A leucine surrounded by charged side chains marks this helical site on the target, an HTH gntR-type domain-containing protein from Pseudonocardia. All structures here are predicted, and every outcome is computed from them rather than measured.

Target: MTVELDVRSLVDAVTRALRERILRGEIVPGTPVTEKSVSDEFAVARPTAKAAVERLVFDGLLRRQANKTARVPVLTLAEVGDVYFSRTLLELGAIEVVAARGEVPDDARLALERFDLAFGRGDVSAVVEADVEFHQALVDAAGSARLSRMYASLMAEFHLCVARVQVLGRLDRSTLAAEHAAVLAAVEAADPALASTELEAHITGARDRILAVYAADS

Starting binder: DAFREFLREFRELLRDYLAGFNDDLLEQLESIRDPAEILELLWMMHKDGARIDEELRERLIELVREYFEESGDDMRQRLAVKLLERI

In silico complex, binder last:
């Protein structure tokens, strides 16, 4: 076995732990996340903490203001709308390629199984995670590593949009299940036009619900 | 009933591995109550970077195929096998 310097592994572990806390709402929007606080909490060296914070800033899960403190973003109504607009462009582009092949990605099916389990338990965080994975799996199936990386960055911001919102009690499980199933059925039928229509309707409905919640909060 | 027999063997195969890998996943294994939670555990193992040896993988795949085939759940069978091939 080769023993390597695992600073990168340690940065990855700290980054993942912080990401999970941000996305679960355990670090509330607006909260500063400093090198010192990360170094102290995780008992890691300051360069490791700095690298983790910088990765989260690059991924959009932390936002650095002009005077340099990284914070969990507080998204505006306009920014939430823009996240959904960008989702639509990327996901519809990917679904046309994927549906033309007529093969439903296994990772999308797995995500829906996990979605249903999480929904039945009332686990909002897991429902959101599974939904993110469903959409990511559809985009990944288009077969472009660059598209997958771009989309993953966007979905980190999407995850932030829903982390503020307790949407489980407002969601109709049978409606969402039907929407997901309709998208996959169109993919299996090799019908890109239908897949695009069903996916766009699904994303638009989700957008309208979350914008209504954000508008009420303001 | 058939699920309880499957689960007993499934736990027997994975208990020692998870005890050495991740205590939270070991607890998750012991708390499984229905077939959908098998997929959740395997996915969490994959996400957390679990690596099982070929002998254990083959035994788990055989066990999963037998149970889900008998229960008529071809979808879960295929997904579980795919996850086992990744870890």
């Amino acid at each position: 076995m080769t023993v390597e310097l695992d600073v990168r592994s340690l940065v990855d572990a700290v980054t993942r732990a912080l990401r999970e806390r941000i996305l679960r709402g355990e670090i509330v929007p607006g909260t500063p996340v400093t090198e010192k606080s990360v170094s102290d909490e995780f008992a890691v060296a300051r360069p490791t903490a700095k690298a983790a914070v910088e990765r989260l800033v690059f991924d959009g899960l932390l936002r650095r203001q002009a005077n340099k403190t990284a914070r969990v973003p507080v998204l505006t109504l306009a920014e939430v709308g823009d996240v959904y607009f960008s989702r639509t462009l990327l996901e519809l582009g990917a679904i046309e390629v994927v549906a033309a092949r007529g093969e439903v990605p296994d990772d999308a099916r797995l995500a829906l199984e996990r979605f249903d389990l999480a929904f039945g338990r009332g686990d909002v965080s897991a429902v959101v995670e599974a939904d993110v994975e469903f959409h990511q799996a559809l985009v990944d199936a288009a077969g472009s590593a660059r598209l997958s990386r771009m989309y993953a960055s966007l979905m980190a911001e999407f995850h932030l949009c829903v982390a503020r919102v307790q949407v489980l009690g407002r969601l109709d499980r049978s409606t969402l299940a039907a929407e997901h199933a309709a998208v996959l059925a169109a993919v299996e039928a090799a019908d890109p036009a239908l897949a695009s229509t069903e996916l766009e309707a699904h994303i638009t409905g989700a957008r309208d619900r979350i914008l209504a919640v954000y508008a009420a909060d303001s | 009933d058939a699920f309880r027999e499957f689960l007993r063997e499934f736990r027997e195969l994975l208990r020692d591995y998870l005890a050495g890998f991740n205590d939270d996943l070991l607890e998750q294994l012991e708390s499984i109550r229905d077939p959908a939670e098998i997929l959740e555990l395997l996915w969490m193992m994959h996400k957390d970077g679990a690596r099982i040896d070929e002998e254990l993988r083959e035994r788990l795949i055989e066990l999963v195929r037998e149970y889900f085939e008998e229960s008529g759940d071809d979808m879960r069978q295929r997904l579980a096998v795919k996850l086992l091939e990744r870890i």

That leucine is the target's Leu110. The 87-residue minibinder meets the site with helices 3 and 5. Each trial makes substitutions in the parent, the best binder so far, and contact partners are always target residues.

Leu79, in helix 5, rests against Asp106, Arg109 and Leu110. Does Leu79 to Met push predicted affinity up or down? Down. No reliable pose emerges. Flexible methionine may fill this space less snugly than branched leucine.

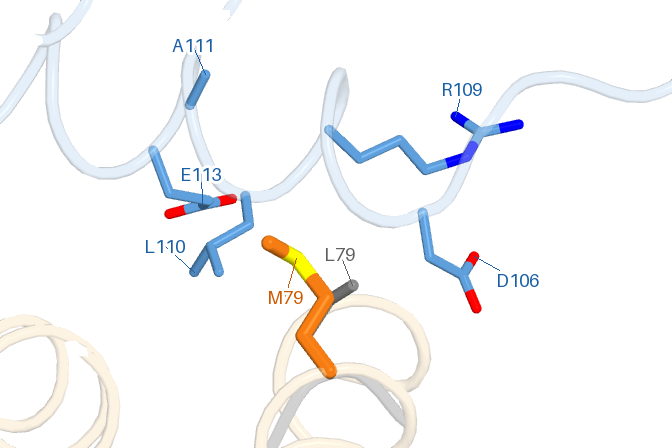
Leu79 to Met overlaid on the parent's pose near Asp106, Arg109 and Leu110, with the old side chain gray, the new orange and the target's residues blue. Dashes in these pictures mark polar contacts in a single prediction; the discussion ignores those that don't recur across predictions.

Glu37, in helix 3, touches Leu117 and pairs with Arg121, while Arg76, in helix 5, pairs with Glu113. Do Glu37 to Arg and Arg76 to Val weaken predicted binding? Yes, greatly, leaving the pose uncertain. Arg37 would face a like charge and valine cannot form a salt bridge, so either could be responsible.

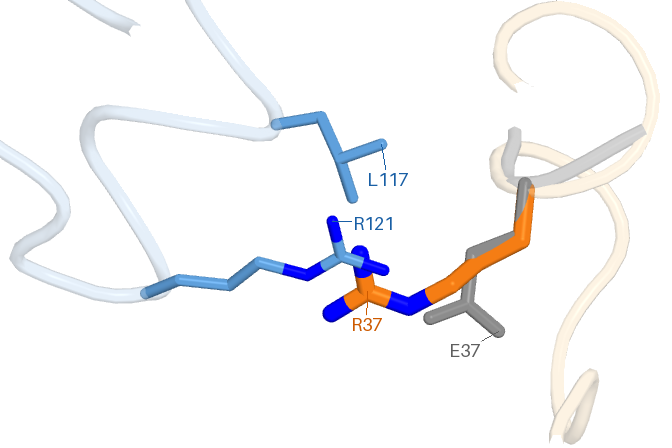
Glu37 to Arg on the parent's pose, near Leu117 and Arg121.

Is the modelled interaction likely to be reinforced by Arg76 to Gln, which removes the charge facing Glu113? No, it is left about as is, and the parent stays. The binder adopts a different pose, with Gln76 against Leu117, which may offset the lost salt bridge.

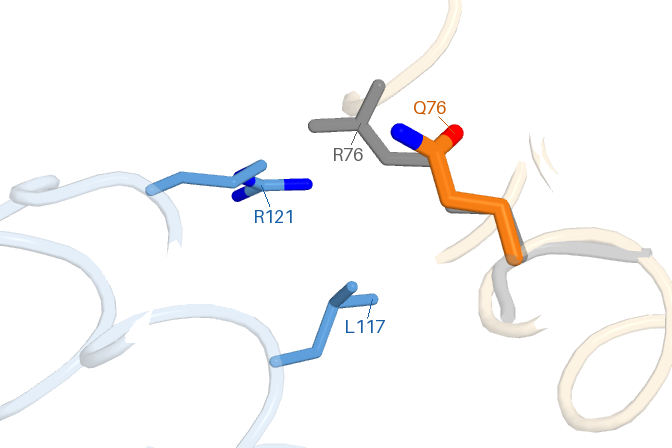
Arg76 to Gln near Leu117 and Arg121, with the parent overlaid on the new pose.

Met75, in helix 5, leans on Arg109. How does Met75 to Gln stack up against the parent on predicted binding? Far ahead, and it becomes the parent. Gln75 keeps that contact and hydrogen-bonds to Arg109 and Glu113. Its amide both accepts and donates hydrogen bonds, which probably suits these oppositely charged neighbours.

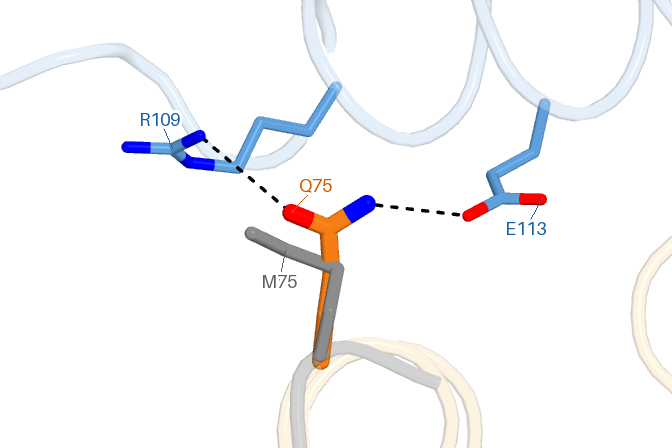
Met75 to Gln beside Arg109 and Glu113.

Trp43, in helix 3, lies against Leu110, Arg114, Glu129 and Glu133. Is Trp43 to His predicted to help, hurt or be neutral? It helps, and is kept. His43 stays against Arg114 and hydrogen-bonds to Glu133, while the binder's Glu40 switches its salt bridge from Arg121 to Arg114. A smaller, more polar ring seems to fit this charged patch better.

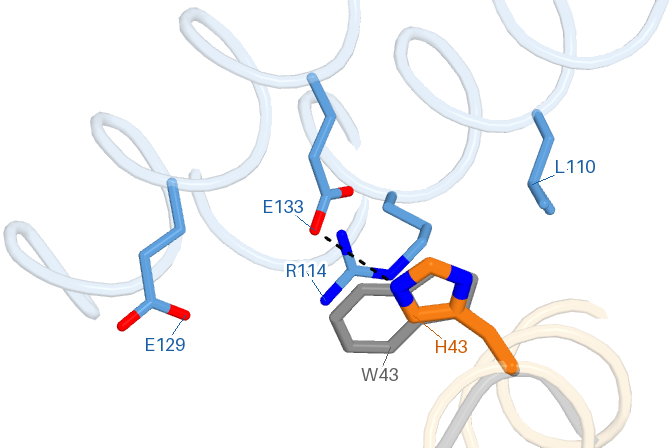
Trp43 to His among Leu110, Arg114, Glu129 and Glu133.

Asp48, in helix 3, has no lasting contact, whereas Leu79 meets Asp106, Arg109 and Leu110. Do Asp48 to Ser and Leu79 to Ile make the modelled association less stable? Yes, much less. Ser48 only grazes Arg16, Ile79 loses Arg109, and the binder's Leu39, Gln75 and Arg76 each lose a contact with Glu113. Isoleucine's branching near the backbone may shift the fit, though Ser48 could contribute.

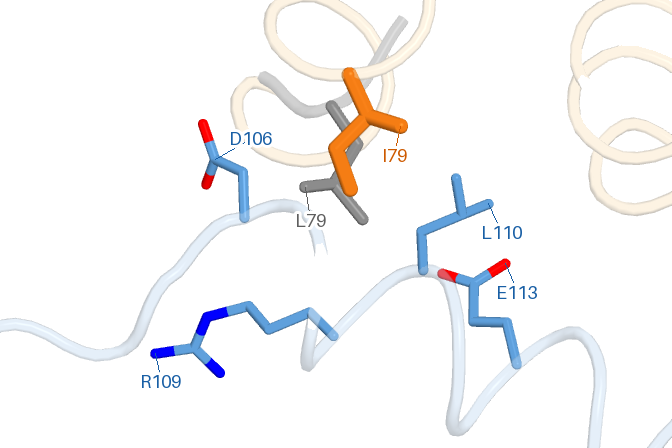
Leu79 to Ile near Asp106, Arg109, Leu110 and Glu113.

Glu40, in helix 3, pairs with Arg114 and touches Leu117, while His43 meets Arg114 and Glu133. Which way do Glu40 to Lys and His43 to Asn move predicted affinity? Sharply down, with no dependable pose. Lysine plausibly repels Arg114 and asparagine lacks the ring, but their effects cannot be separated.

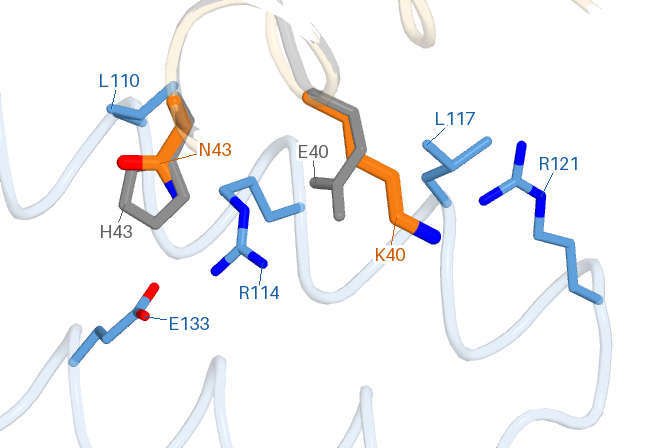
Glu40 to Lys and His43 to Asn on the parent's pose, near Arg114, Leu117 and Glu133.

Met44, also in helix 3, only brushes Arg114, the partner of Glu40. Do Glu40 to Asp and Met44 to His weaken predicted binding? No, they strengthen it, and both carry forward. Asp40 retains the salt bridge and the Leu117 contact, and His44 hydrogen-bonds to Arg114. Together they may hold that arginine more firmly.

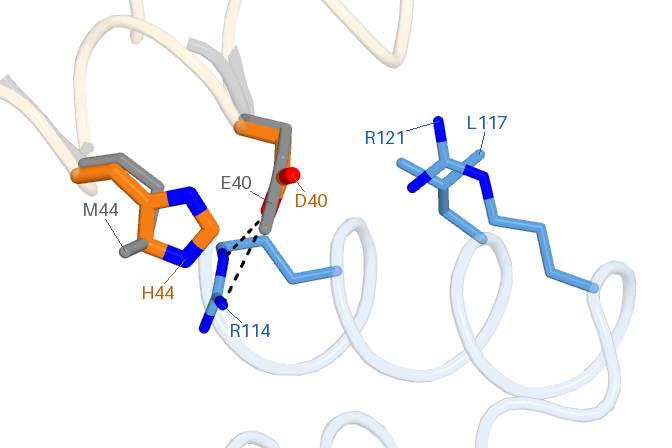
Glu40 to Asp and Met44 to His near Arg114, Leu117 and Arg121.

Leu39, in helix 3, contacts Leu110 and Glu113. Arg78, in helix 5, pairs with Asp106 but sits near the like-charged Arg109. Are Leu39 to Ile and Arg78 to Asn likely to reinforce the modelled interaction? No, they badly undermine it, and the pose is unresolved. Altered packing or the missing salt bridge could outweigh any relief from repulsion.

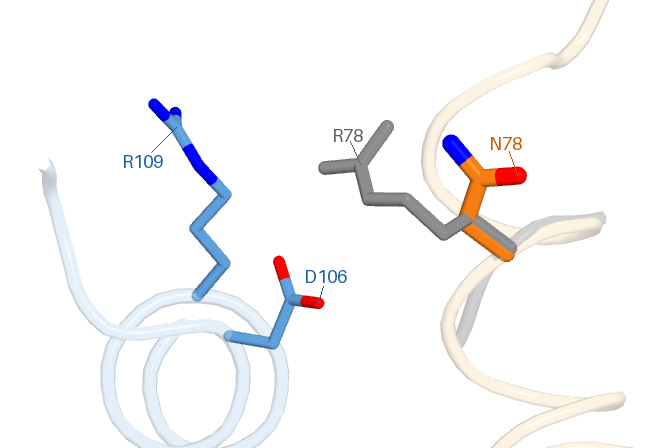
Arg78 to Asn on the parent's pose, near Asp106 and Arg109.

Neither Asp1, in a loop, nor Glu27, in helix 2, steadily touches the target. How does a variant with Asp1 to Gly and Glu27 to Arg compare on predicted binding? It falls far behind the parent, without a trustworthy pose. The contacts do not explain this.

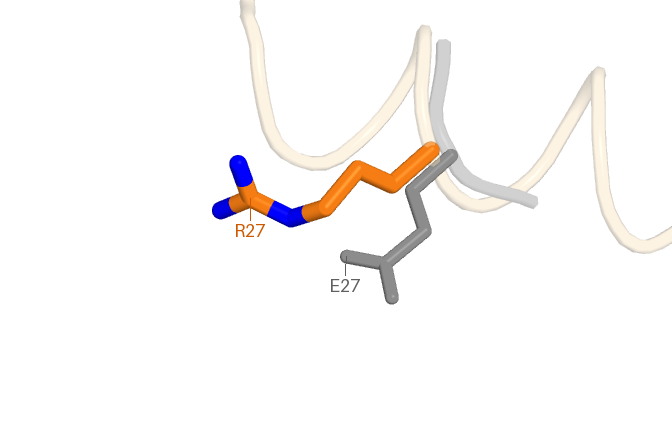
Glu27 to Arg on the parent's pose, with no target residue close enough to draw.

Asp40 pairs with Arg114 and touches Leu117, and His43 hydrogen-bonds to Arg114 and Glu133. Are Asp40 to Glu and His43 to Trp expected to help, hurt or be neutral? They hurt considerably. Glu40 turns to Arg121, and Trp43 presses on Leu110, Arg114 and Glu133 without hydrogen bonds. His44 also loses its bond to Arg114, and Gln75 its packing on Arg109. The likely cost is the polar network around Arg114.

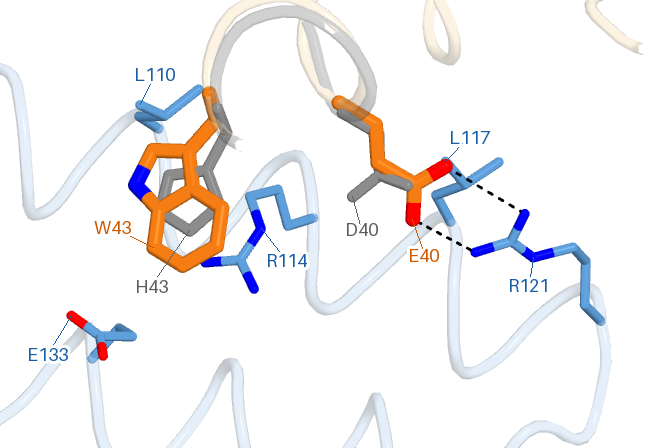
Asp40 to Glu and His43 to Trp near Leu110, Arg114, Arg121 and Glu133.

Arg8, in helix 1, and Asp24, in helix 2, make no persistent target contact. Do Arg8 to Glu and Asp24 to Glu destabilize the predicted association? No, stability is about the same, and the parent stays. Neither new residue engages the target, which probably explains it.

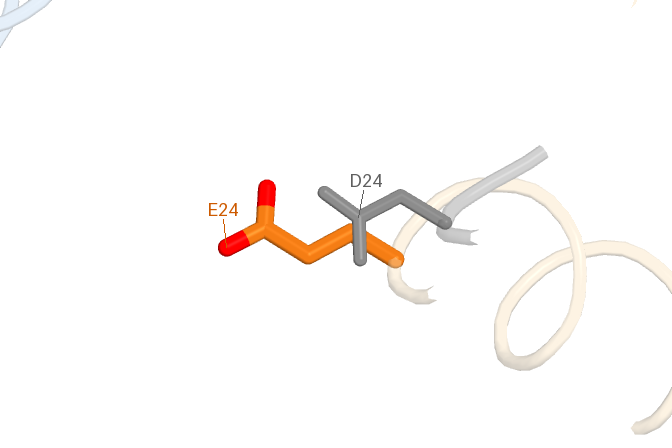
Asp24 to Glu, with no target residue close enough to draw.

Glu37 lies along Leu117 and Arg121, forming a salt bridge with the latter. Does Glu37 to Tyr send predicted affinity up or down? Down. Tyr37 keeps Leu117 but loses Arg121, suggesting that a neutral ring cannot replace the acid.

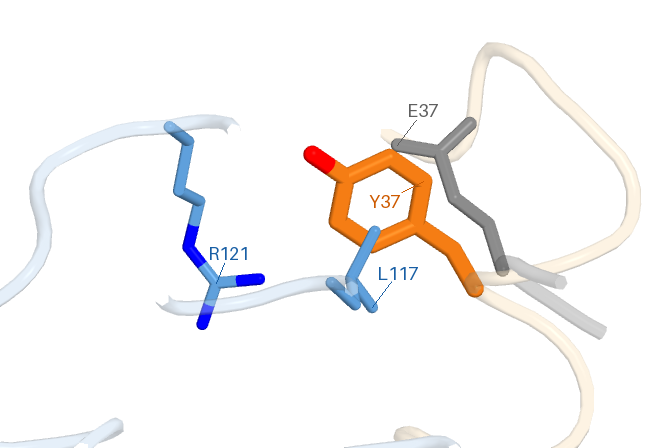
Glu37 to Tyr beside Leu117 and Arg121.

Does Glu37 to Asp, shortening the side chain that meets Leu117 and Arg121, weaken predicted binding? Yes, markedly. Asp37 keeps the salt bridge but no longer packs against either residue. Glutamate's length apparently matters along with its charge.

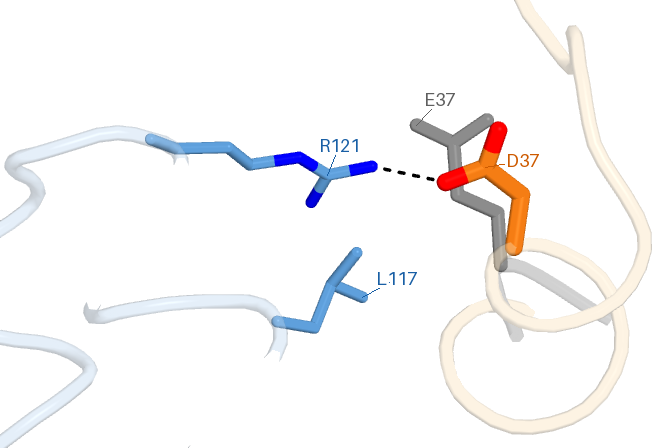
Glu37 to Asp beside Leu117 and Arg121.

Leu39 sits against Leu110 and Glu113. Is Leu39 to Ile alone likely to reinforce the modelled interaction? No, it severely undermines it, and no convincing pose remains. Isoleucine is equally hydrophobic, so shape or poorer helix formation is the probable cause. This substitution could account for the earlier loss alongside Arg78 to Asn.

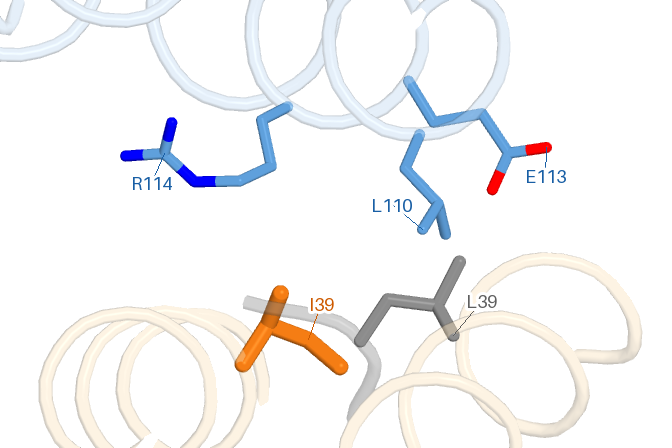
Leu39 to Ile on the parent's pose, near Leu110, Glu113 and Arg114.

His43 bonds to Arg114 and Glu133, while Leu83, in helix 5, covers Leu110. How do His43 to Trp and Leu83 to Thr stack up against the parent on predicted binding? Far behind, with the pose in doubt. Tryptophan has already fared worse here, and small, polar threonine probably covers Leu110 poorly, but their shares are unknown.

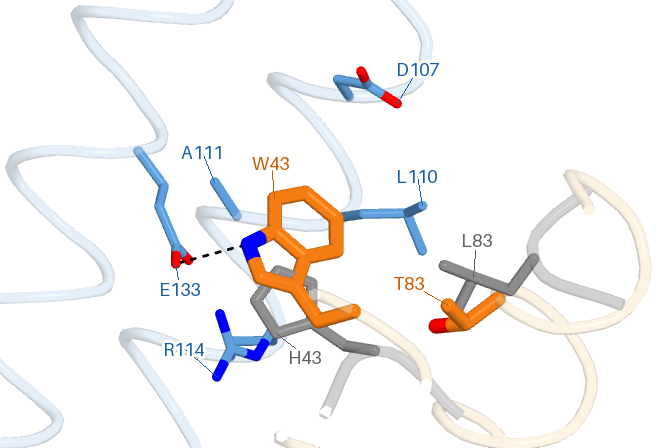
His43 to Trp and Leu83 to Thr on the parent's pose, near Leu110, Arg114 and Glu133.

The best design carries Glu40 to Asp, Trp43 to His, Met44 to His and Met75 to Gln. Its interface is confidently modelled, and its predicted binding far exceeds the starting binder's.

Final binder: DAFREFLREFRELLRDYLAGFNDDLLEQLESIRDPAEILDLLHHMHKDGARIDEELRERLIELVREYFEESGDDQRQRLAVKLLERI

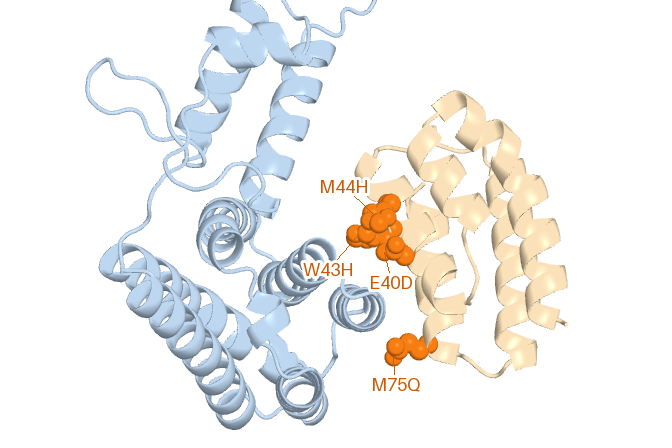
The final complex, target pale blue and binder pale orange, with changed side chains as orange spheres.

For this target, the predictions favor binder leucines at 39, 79 and 83 around the target's Leu110, surrounded by polar partners. Gln75 suits the Arg109 and Glu113 patch, His43 links Arg114 and Glu133, and Asp40 and His44, favored as a pair, also engage Arg114. Position 37 needs glutamate's charge and reach for Leu117 and Arg121. The binder's Arg78 and Lys82 pair with Asp106, Arg86 with Asp107, and Arg76 with Glu113, although glutamine does about as well at 76 in another pose.

The predictions argue against isoleucine at 39, methionine at 79, tryptophan at 43, and tyrosine or aspartate at 37. Positive charges at 37 or 40, isoleucine at 79 and threonine at 83 also look unfavorable, though each appears only alongside another substitution.